Q: How does this 72-residue minibinder sit on its target, an aminoglycoside phosphotransferase from Caudoviricetes?

The target, possibly one domain of the protein: MMARTLQDVEDARRRVNRIVNGWEAHYQHHLATTLLQRAKHTITNGGTHVVLSRKYQQILRDIDSLIDLADTRLKQHENNNQ

The starting design: MSELERLDKEIDKQKKKIEKINEKIDKVIAKLKRNISDTSALREFARLVDEWIEANAELARLLDEREEVLSR

The predicted pose of the binder on its target:
């Protein structure tokens, strides 16, 4: 009885931790993608002189790469928490 | 003449400012590639993008002013 009750408490604690970690992962993904999409919008609306620069194109590619990284990290987290 | 020389010095100063912003952007991108969940780095990147846009707009204004001087 006592050992089973302690195991049930440990199991419940682990389950709560997985739920909280899942909420954090989705929040972090939402924050990252929102800020990166806003930065992308700001740059694409920066005007003609900005659009033609080599640095502009580099920053856009880096933003897209970071969004893909954020998506991949969330998917990895979801796979680990099935 | 003197106006053009002063303007060219200001343009060079603005280009150096943009290069410093470019370096900061590269560093924060590297941080985010190591940890995409770094919230302070994400906010710093957004701030640096705003600074970059403003600095390039000022450079564009200076270049337009230079063209006006040359057309006098």
């Amino acid at each position: 009885m006592m050992a089973r009750t302690l195991q049930d408490v440990e199991d419940a604690r682990r389950r709560v931790n997985r739920i909280v970690n899942g909420w954090e992962a989705h929040y972090q993904h939402h924050l990252a993608t929102t800020l990166l999409q806003r930065a992308k919008h700001t740059i694409t609306n920066g005007g003609t002189h900005v659009v033609l620069s080599r640095k502009y194109q580099q920053i856009l590619r880096d933003i897209d790469s970071l969004i893909d990284l954020a998506d991949t990290r969330l998917k990895q987290h979801e796979n680990n928490n099935q | 003449m003197s106006e053009l020389e002063r303007l060219d010095k200001e343009i060079d100063k603005q280009k150096k400012k943009i290069e410093k912003i470019n370096e900061k952007i590269d560093k924060v991108i590297a941080k985010l590639k190591r940890n995409i969940s770094d919230t302070s780095a994400l906010r710093e990147f957004a701030r640096l993008v705003d600074e970059w846009i403003e600095a390039n707009a000022e450079l564009a204004r200076l270049l337009d002013e230079r063209e006006e001087v040359l057309s006098r």

A: Two binder helices and their connecting loop lie against the target's helices, making mostly hydrophobic contacts, with salt bridges from the first helix. All structures and binding effects here are computed, not measured. Each step mutates the template, meaning the best design so far.

Q: Binder Val49, in the second helix, rests on target Ala39, Thr42 and Ile43. Does V49D push predicted affinity up or down?

A: Far down, with no reliable bound arrangement. Burying a carboxylate in this largely nonpolar patch probably costs too much.

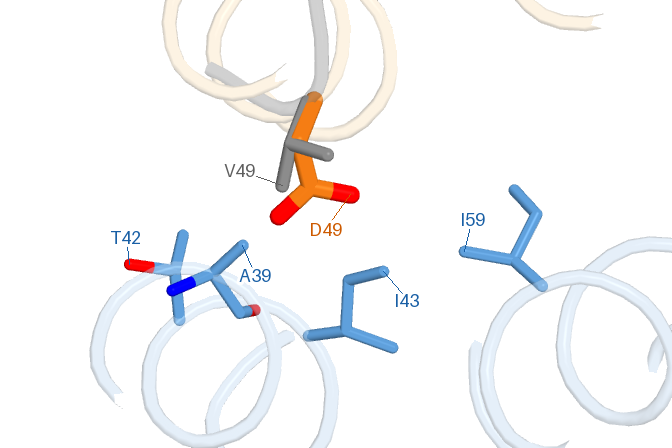
V49D overlaid on the template pose, with the old side chain gray, the new orange, and target Ala39, Thr42 and Ile43 blue. Each close-up shows one of several predicted models, with close polar atoms joined by dashes; the text goes by what most predictions agree on, which may be fewer bonds.

Q: Binder loop residue Ile36 touches target Leu66, Leu69, Ala70 and Arg73, while second-helix Phe45 meets target Leu36, Ala39 and Ile63. Is I36D+F45D predicted to bind more tightly or loosely?

A: Far more loosely, and its placement is uncertain. Both mutations put charge against hydrophobic surface, so either could be responsible.

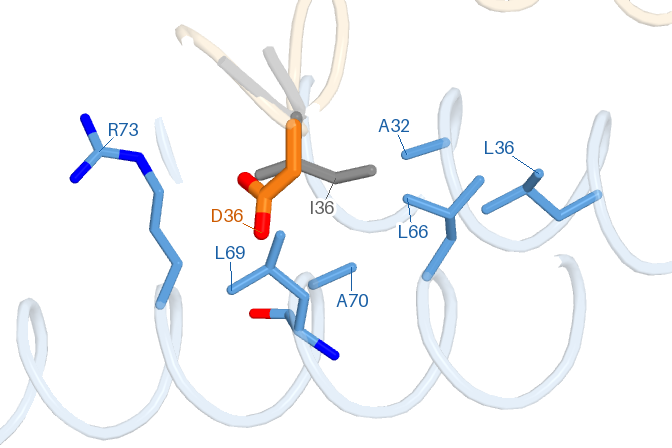
I36D overlaid on the template pose near target Leu66, Leu69, Ala70 and Arg73.

Q: Binder Ile29 lies against target Asp62, and binder Ala46 grazes target Leu35 and Arg38. Does I29R+A46W improve complementarity?

A: No, predicted binding worsens greatly. No dependable complex emerges; the larger side chains may crowd the interface, but their effects cannot be separated.

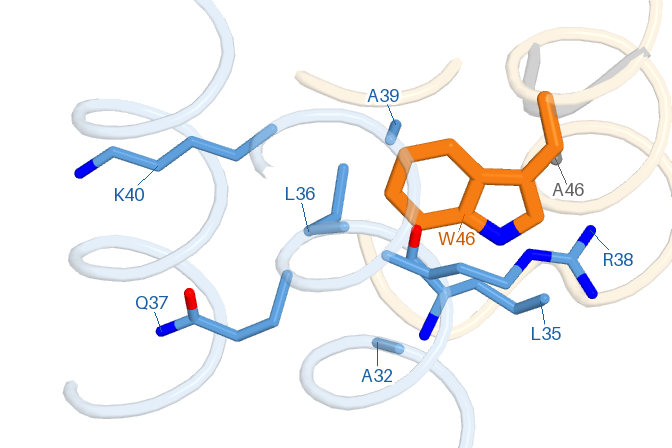
A46W overlaid on the template pose near target Leu35, Arg38 and Ala39.

Q: Binder Thr39 touches target Leu31. Would you expect T39S+F45A, which also removes the ring beside target Leu36, to loosen the hold?

A: Yes, the predicted hold loosens sharply. Binder Ser39 only brushes target Gln28 and Leu31, and binder Ala45 has no stable partner. Lost packing is the likely cause.

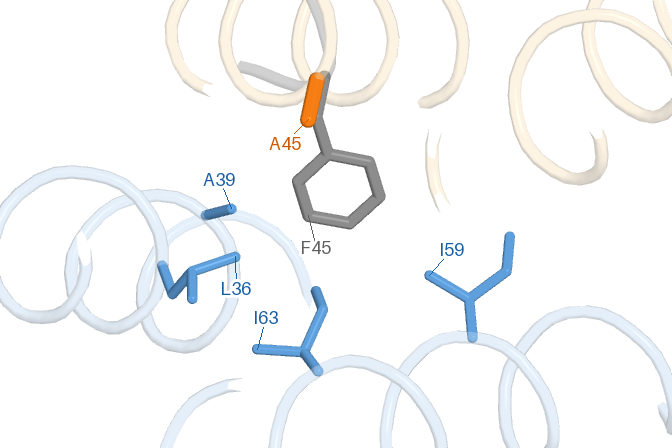
F45A with target Leu36, Ala39, Ile59 and Ile63.

Q: Binder Asp26, in the first helix, forms a salt bridge with target Lys55. Which way does computed binding move with D26L?

A: Steeply downward. The leucine finds no lasting contact, suggesting that the charge pair matters and hydrophobic bulk is no substitute.

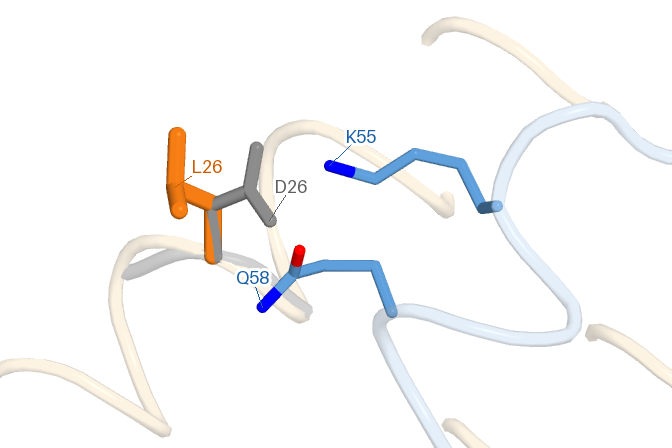
D26L with target Lys55 and Gln58.

Q: Binder Ile53, in the second helix, sits on target Thr42 and Ile43. Does I53S favor binding or disfavor it?

A: Neither, the predictions suggest. The serine skims target Thr42 and Gly46, while binder Asp50 gains a hydrogen bond to that threonine, perhaps offsetting the lost packing.

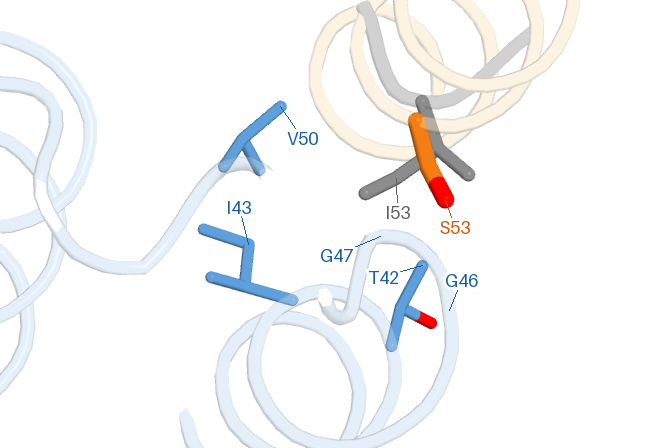
I53S with target Thr42, Ile43 and Gly46.

Q: D26P+F45I replaces the binder's partner for target Lys55 and its ring against target Leu36, Ala39 and Ile63. Does predicted affinity go up or down?

A: Far down. The proline hardly reaches target Lys55 and the isoleucine hardly reaches target Leu36, although binder Ile53 gains target Gly46. The lost salt bridge, thinner packing and proline's strain on a helix could all contribute.

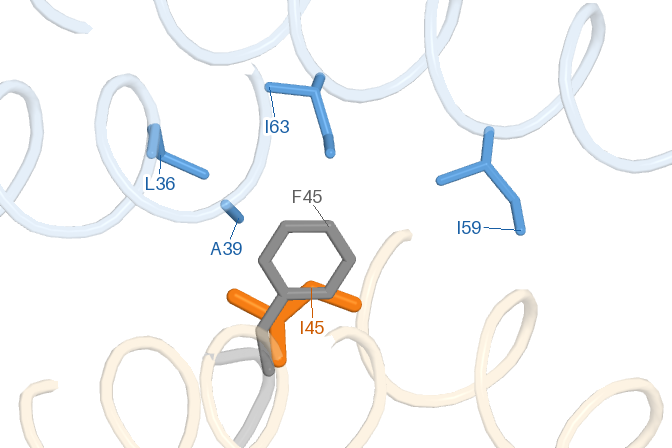
F45I with target Leu36, Ala39, Ile59 and Ile63.

Q: Binder Ile29 meets target Asp62, and binder Leu42 meets target Ala32 and Leu36. Is I29F+L42A tighter or looser than the template?

A: Much looser in the prediction, with no trustworthy placement. Adding bulk on one helix while removing it from the other may spoil the fit.

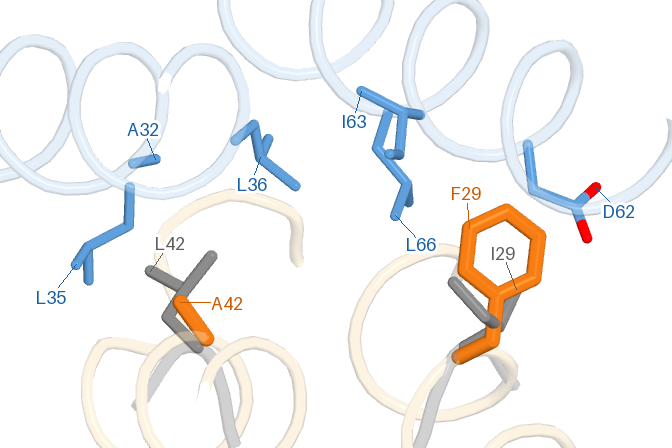
I29F+L42A overlaid on the template pose near target Ala32, Leu36 and Asp62.

Q: Binder Ile25, in the first helix, leans on target Ile59. Does I25V improve the fit?

A: No, predicted binding is about unchanged. Valine reaches the same partner, so isoleucine's extra carbon seems dispensable. The starting design remains the template.

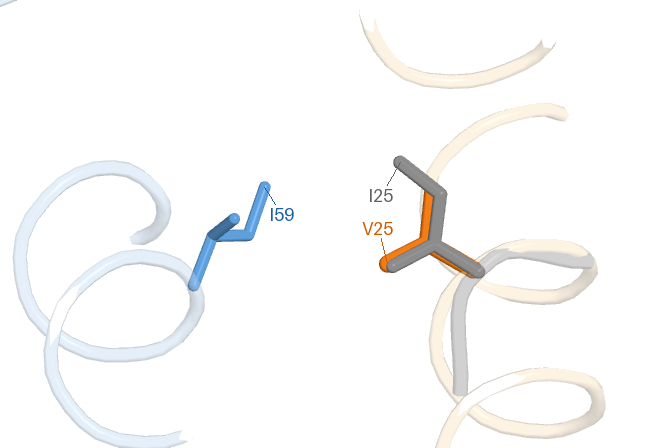
I25V with target Ile59.

Q: On the binder's second helix, Arg43 grazes target Leu31 and Leu35, and Ala46 grazes target Leu35 and Arg38. Would you expect R43Y+A46L to loosen the hold?

A: No, the predicted hold tightens, and this becomes the template. Binder Tyr43 settles on target Leu35, and binder Leu46 covers target Leu35, Arg38 and Ala39. Elsewhere, binder Leu42 gains target Leu35 and binder Ile53 gains target Gly46, while binder Ile36 loses target Arg73 and binder Val49 loses target Ala39. Fuller burial of target Leu35 plausibly explains the gain, though this step cannot divide the credit.

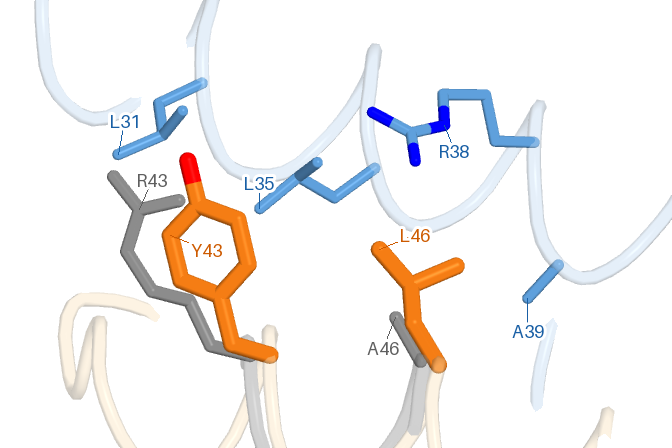
R43Y+A46L with target Leu31, Leu35, Arg38 and Ala39.

Q: Further along that helix, binder Asn56 touches target Val50. Which direction does modelled binding move with N56M?

A: It stays roughly flat. Methionine reaches target His49 as well as Val50, but binder Ile53 loses target Gly46, possibly an even trade.

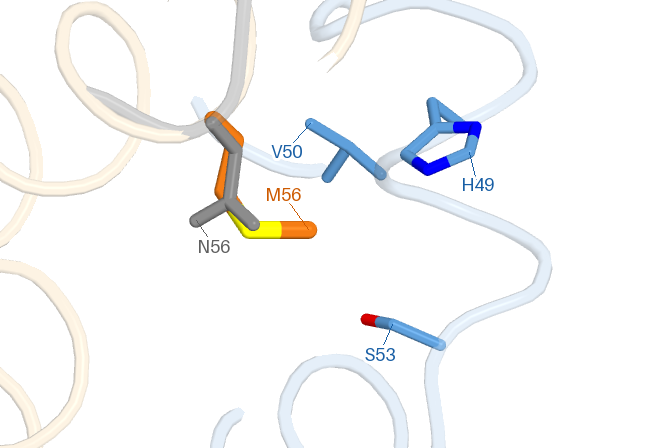
N56M with target His49, Val50 and Ser53.

Q: Binder Trp52, also in the second helix, lies against target Val50, Lys55, Tyr56 and Ile59. Does W52G favor binding or disfavor it?

A: It favors predicted binding and joins the template. Glycine only brushes target Tyr56, but binder Phe45 gains target Ile59 and binder Ile53 gains target Thr42. Removing the bulky ring may let its neighbors settle closer, though the contacts do not fully explain a gain from giving up so much packing.

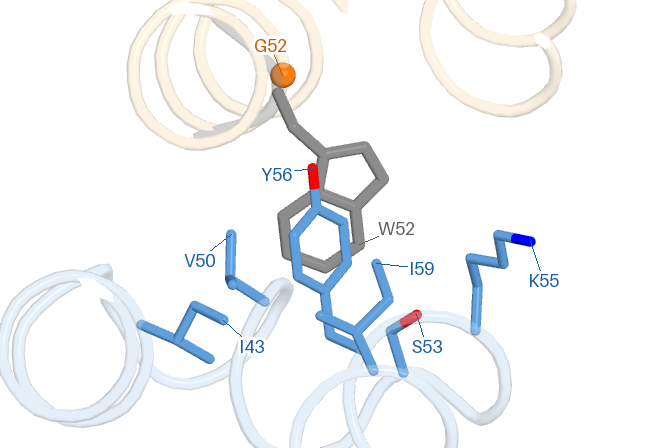
W52G with target Val50, Lys55, Tyr56 and Ile59.

Q: Binder Leu42 now touches target Ala32, Leu35 and Leu36, and binder Phe45 touches target Leu36, Ala39, Ile59 and Ile63. Does L42R+F45L improve complementarity?

A: No, predicted binding worsens. The arginine keeps target Ala32 and Leu35, and the leucine keeps only target Ile63. Binder Thr39, Leu46 and Ile53 also lose target Leu31, Leu35 and Ile43, respectively, suggesting looser packing along the helix.

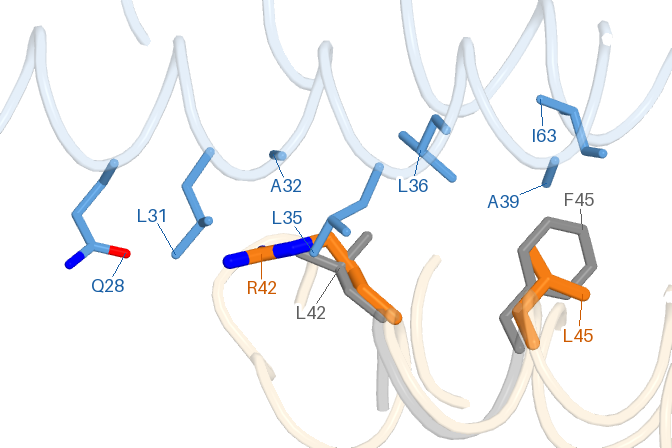
L42R+F45L with target Ala32, Leu35, Leu36 and Ile63.

Q: Binder Tyr43 rests on target Leu35. Would you expect Y43K to loosen the hold?

A: No, the predicted hold is about the same. Lysine makes no persistent contact, so the tyrosine looks dispensable, and A46L probably supplies most of their joint gain.

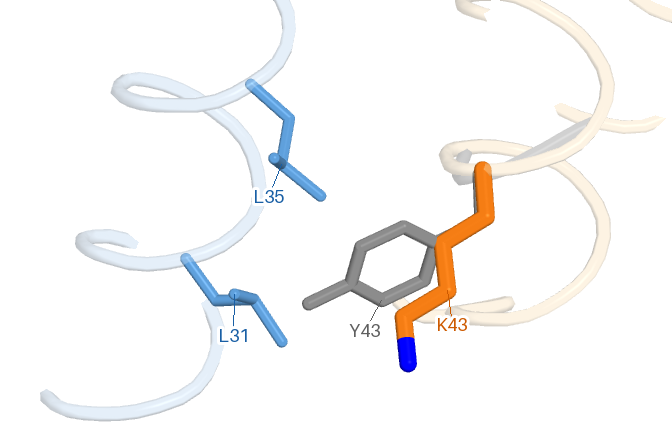
Y43K with target Leu31 and Leu35.

Q: Binder Leu46 covers target Leu35, Arg38 and Ala39, beside binder Phe45 on its hydrophobic patch. Where does computed binding move with F45L+L46Q?

A: Essentially nowhere. Binder Leu45 again keeps only target Ile63, but the glutamine lies against target Arg38 and hydrogen-bonds to target Thr42 and the backbone of target Ala39. Binder Ile29 gains target Leu66, while binder Ile53 loses target Ile43. The new bonds may compensate for lost packing. Since leucine is tolerated here, arginine becomes the likelier problem in L42R+F45L.

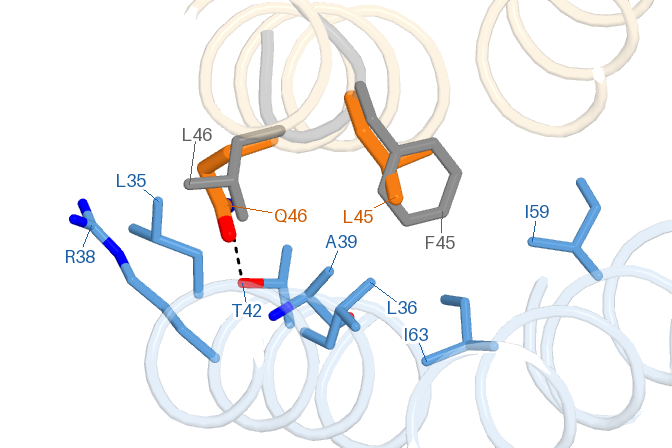
F45L+L46Q with target Arg38, Ala39, Thr42 and Ile63.

Q: Binder Tyr43 meets target Leu35, and binder Val49 meets target Thr42 and Ile43. Does Y43R+V49I favor binding or disfavor it?

A: Neither, by prediction. Arginine has no steady partner, isoleucine keeps valine's contacts, and the salt bridge from binder Lys33 to target Asp62 disappears. A slightly larger hydrophobic side chain apparently fits binder position 49.

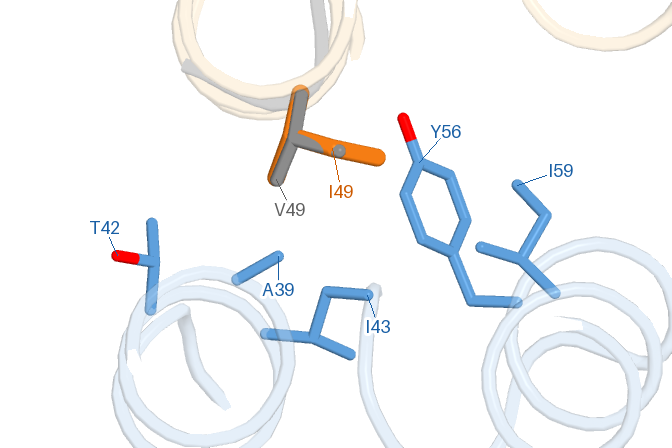
V49I with target Ala39, Thr42 and Ile43.

Q: Binder Asn35, in the loop, just reaches target Arg73. Does N35G push predicted affinity up or down?

A: Neither direction, it seems. Glycine gives up that glancing contact, which probably contributes little.

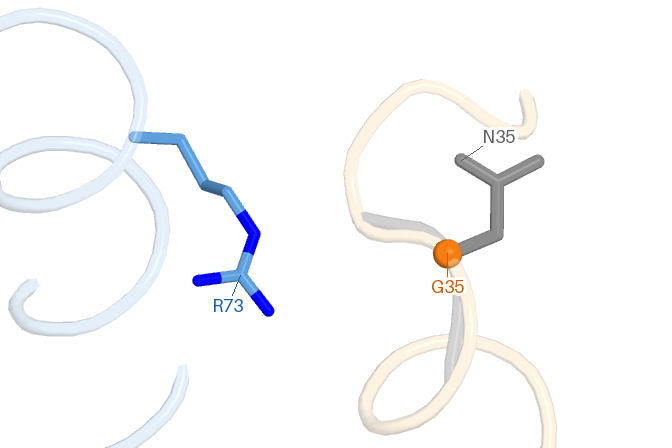
N35G with target Arg73.

Q: The binder's first-helix Leu32 touches target Leu66, and its second-helix Ala60 touches target His49. Is L32P+A60V tighter or looser than the template?

A: Far looser in the prediction, without a credible bound arrangement. Proline lacks the backbone hydrogen a helix needs and is the likelier cause, but the valine is not tested alone.

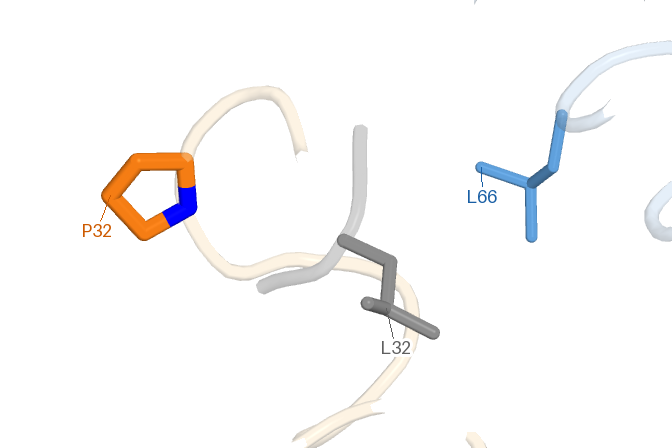
L32P overlaid on the template pose near target Leu66.

Q: Which design comes out best overall?

A: The one carrying R43Y+A46L+W52G, with a confidently modelled interface and far better predicted binding than the start.

Its sequence: MSELERLDKEIDKQKKKIEKINEKIDKVIAKLKRNISDTSALYEFLRLVDEGIEANAELARLLDEREEVLSR

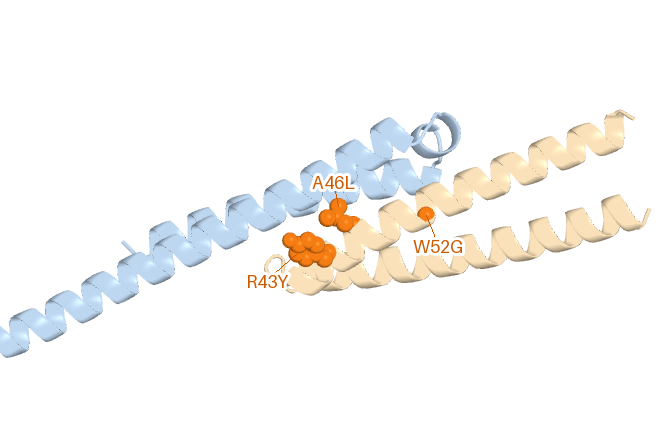
The final complex, with the target pale blue, the binder pale orange and the mutated positions as orange spheres.

Q: What does this target want from a binder?

A: The predictions favor a hydrophobic face on the binder's second helix, with Leu42, Phe45, Leu46 and Val49 covering the target from Ala32 to Ile43, plus Ile59 and Ile63. Binder Leu32 and Ile36 extend that packing around target Leu66, though neither is mutated alone. The predictions also favor aspartate at binder position 26, opposite target Lys55, and glycine over tryptophan at 52.

Binder positions 25, 35, 43, 53 and 56 tolerate the substitutions tried, and F45L+L46Q is accepted as a pair. The predictions argue against charge in the hydrophobic face, most clearly at binder position 49. On the evidence of paired mutations, they also argue against alanine at binder position 42 or 45 and proline in the first helix.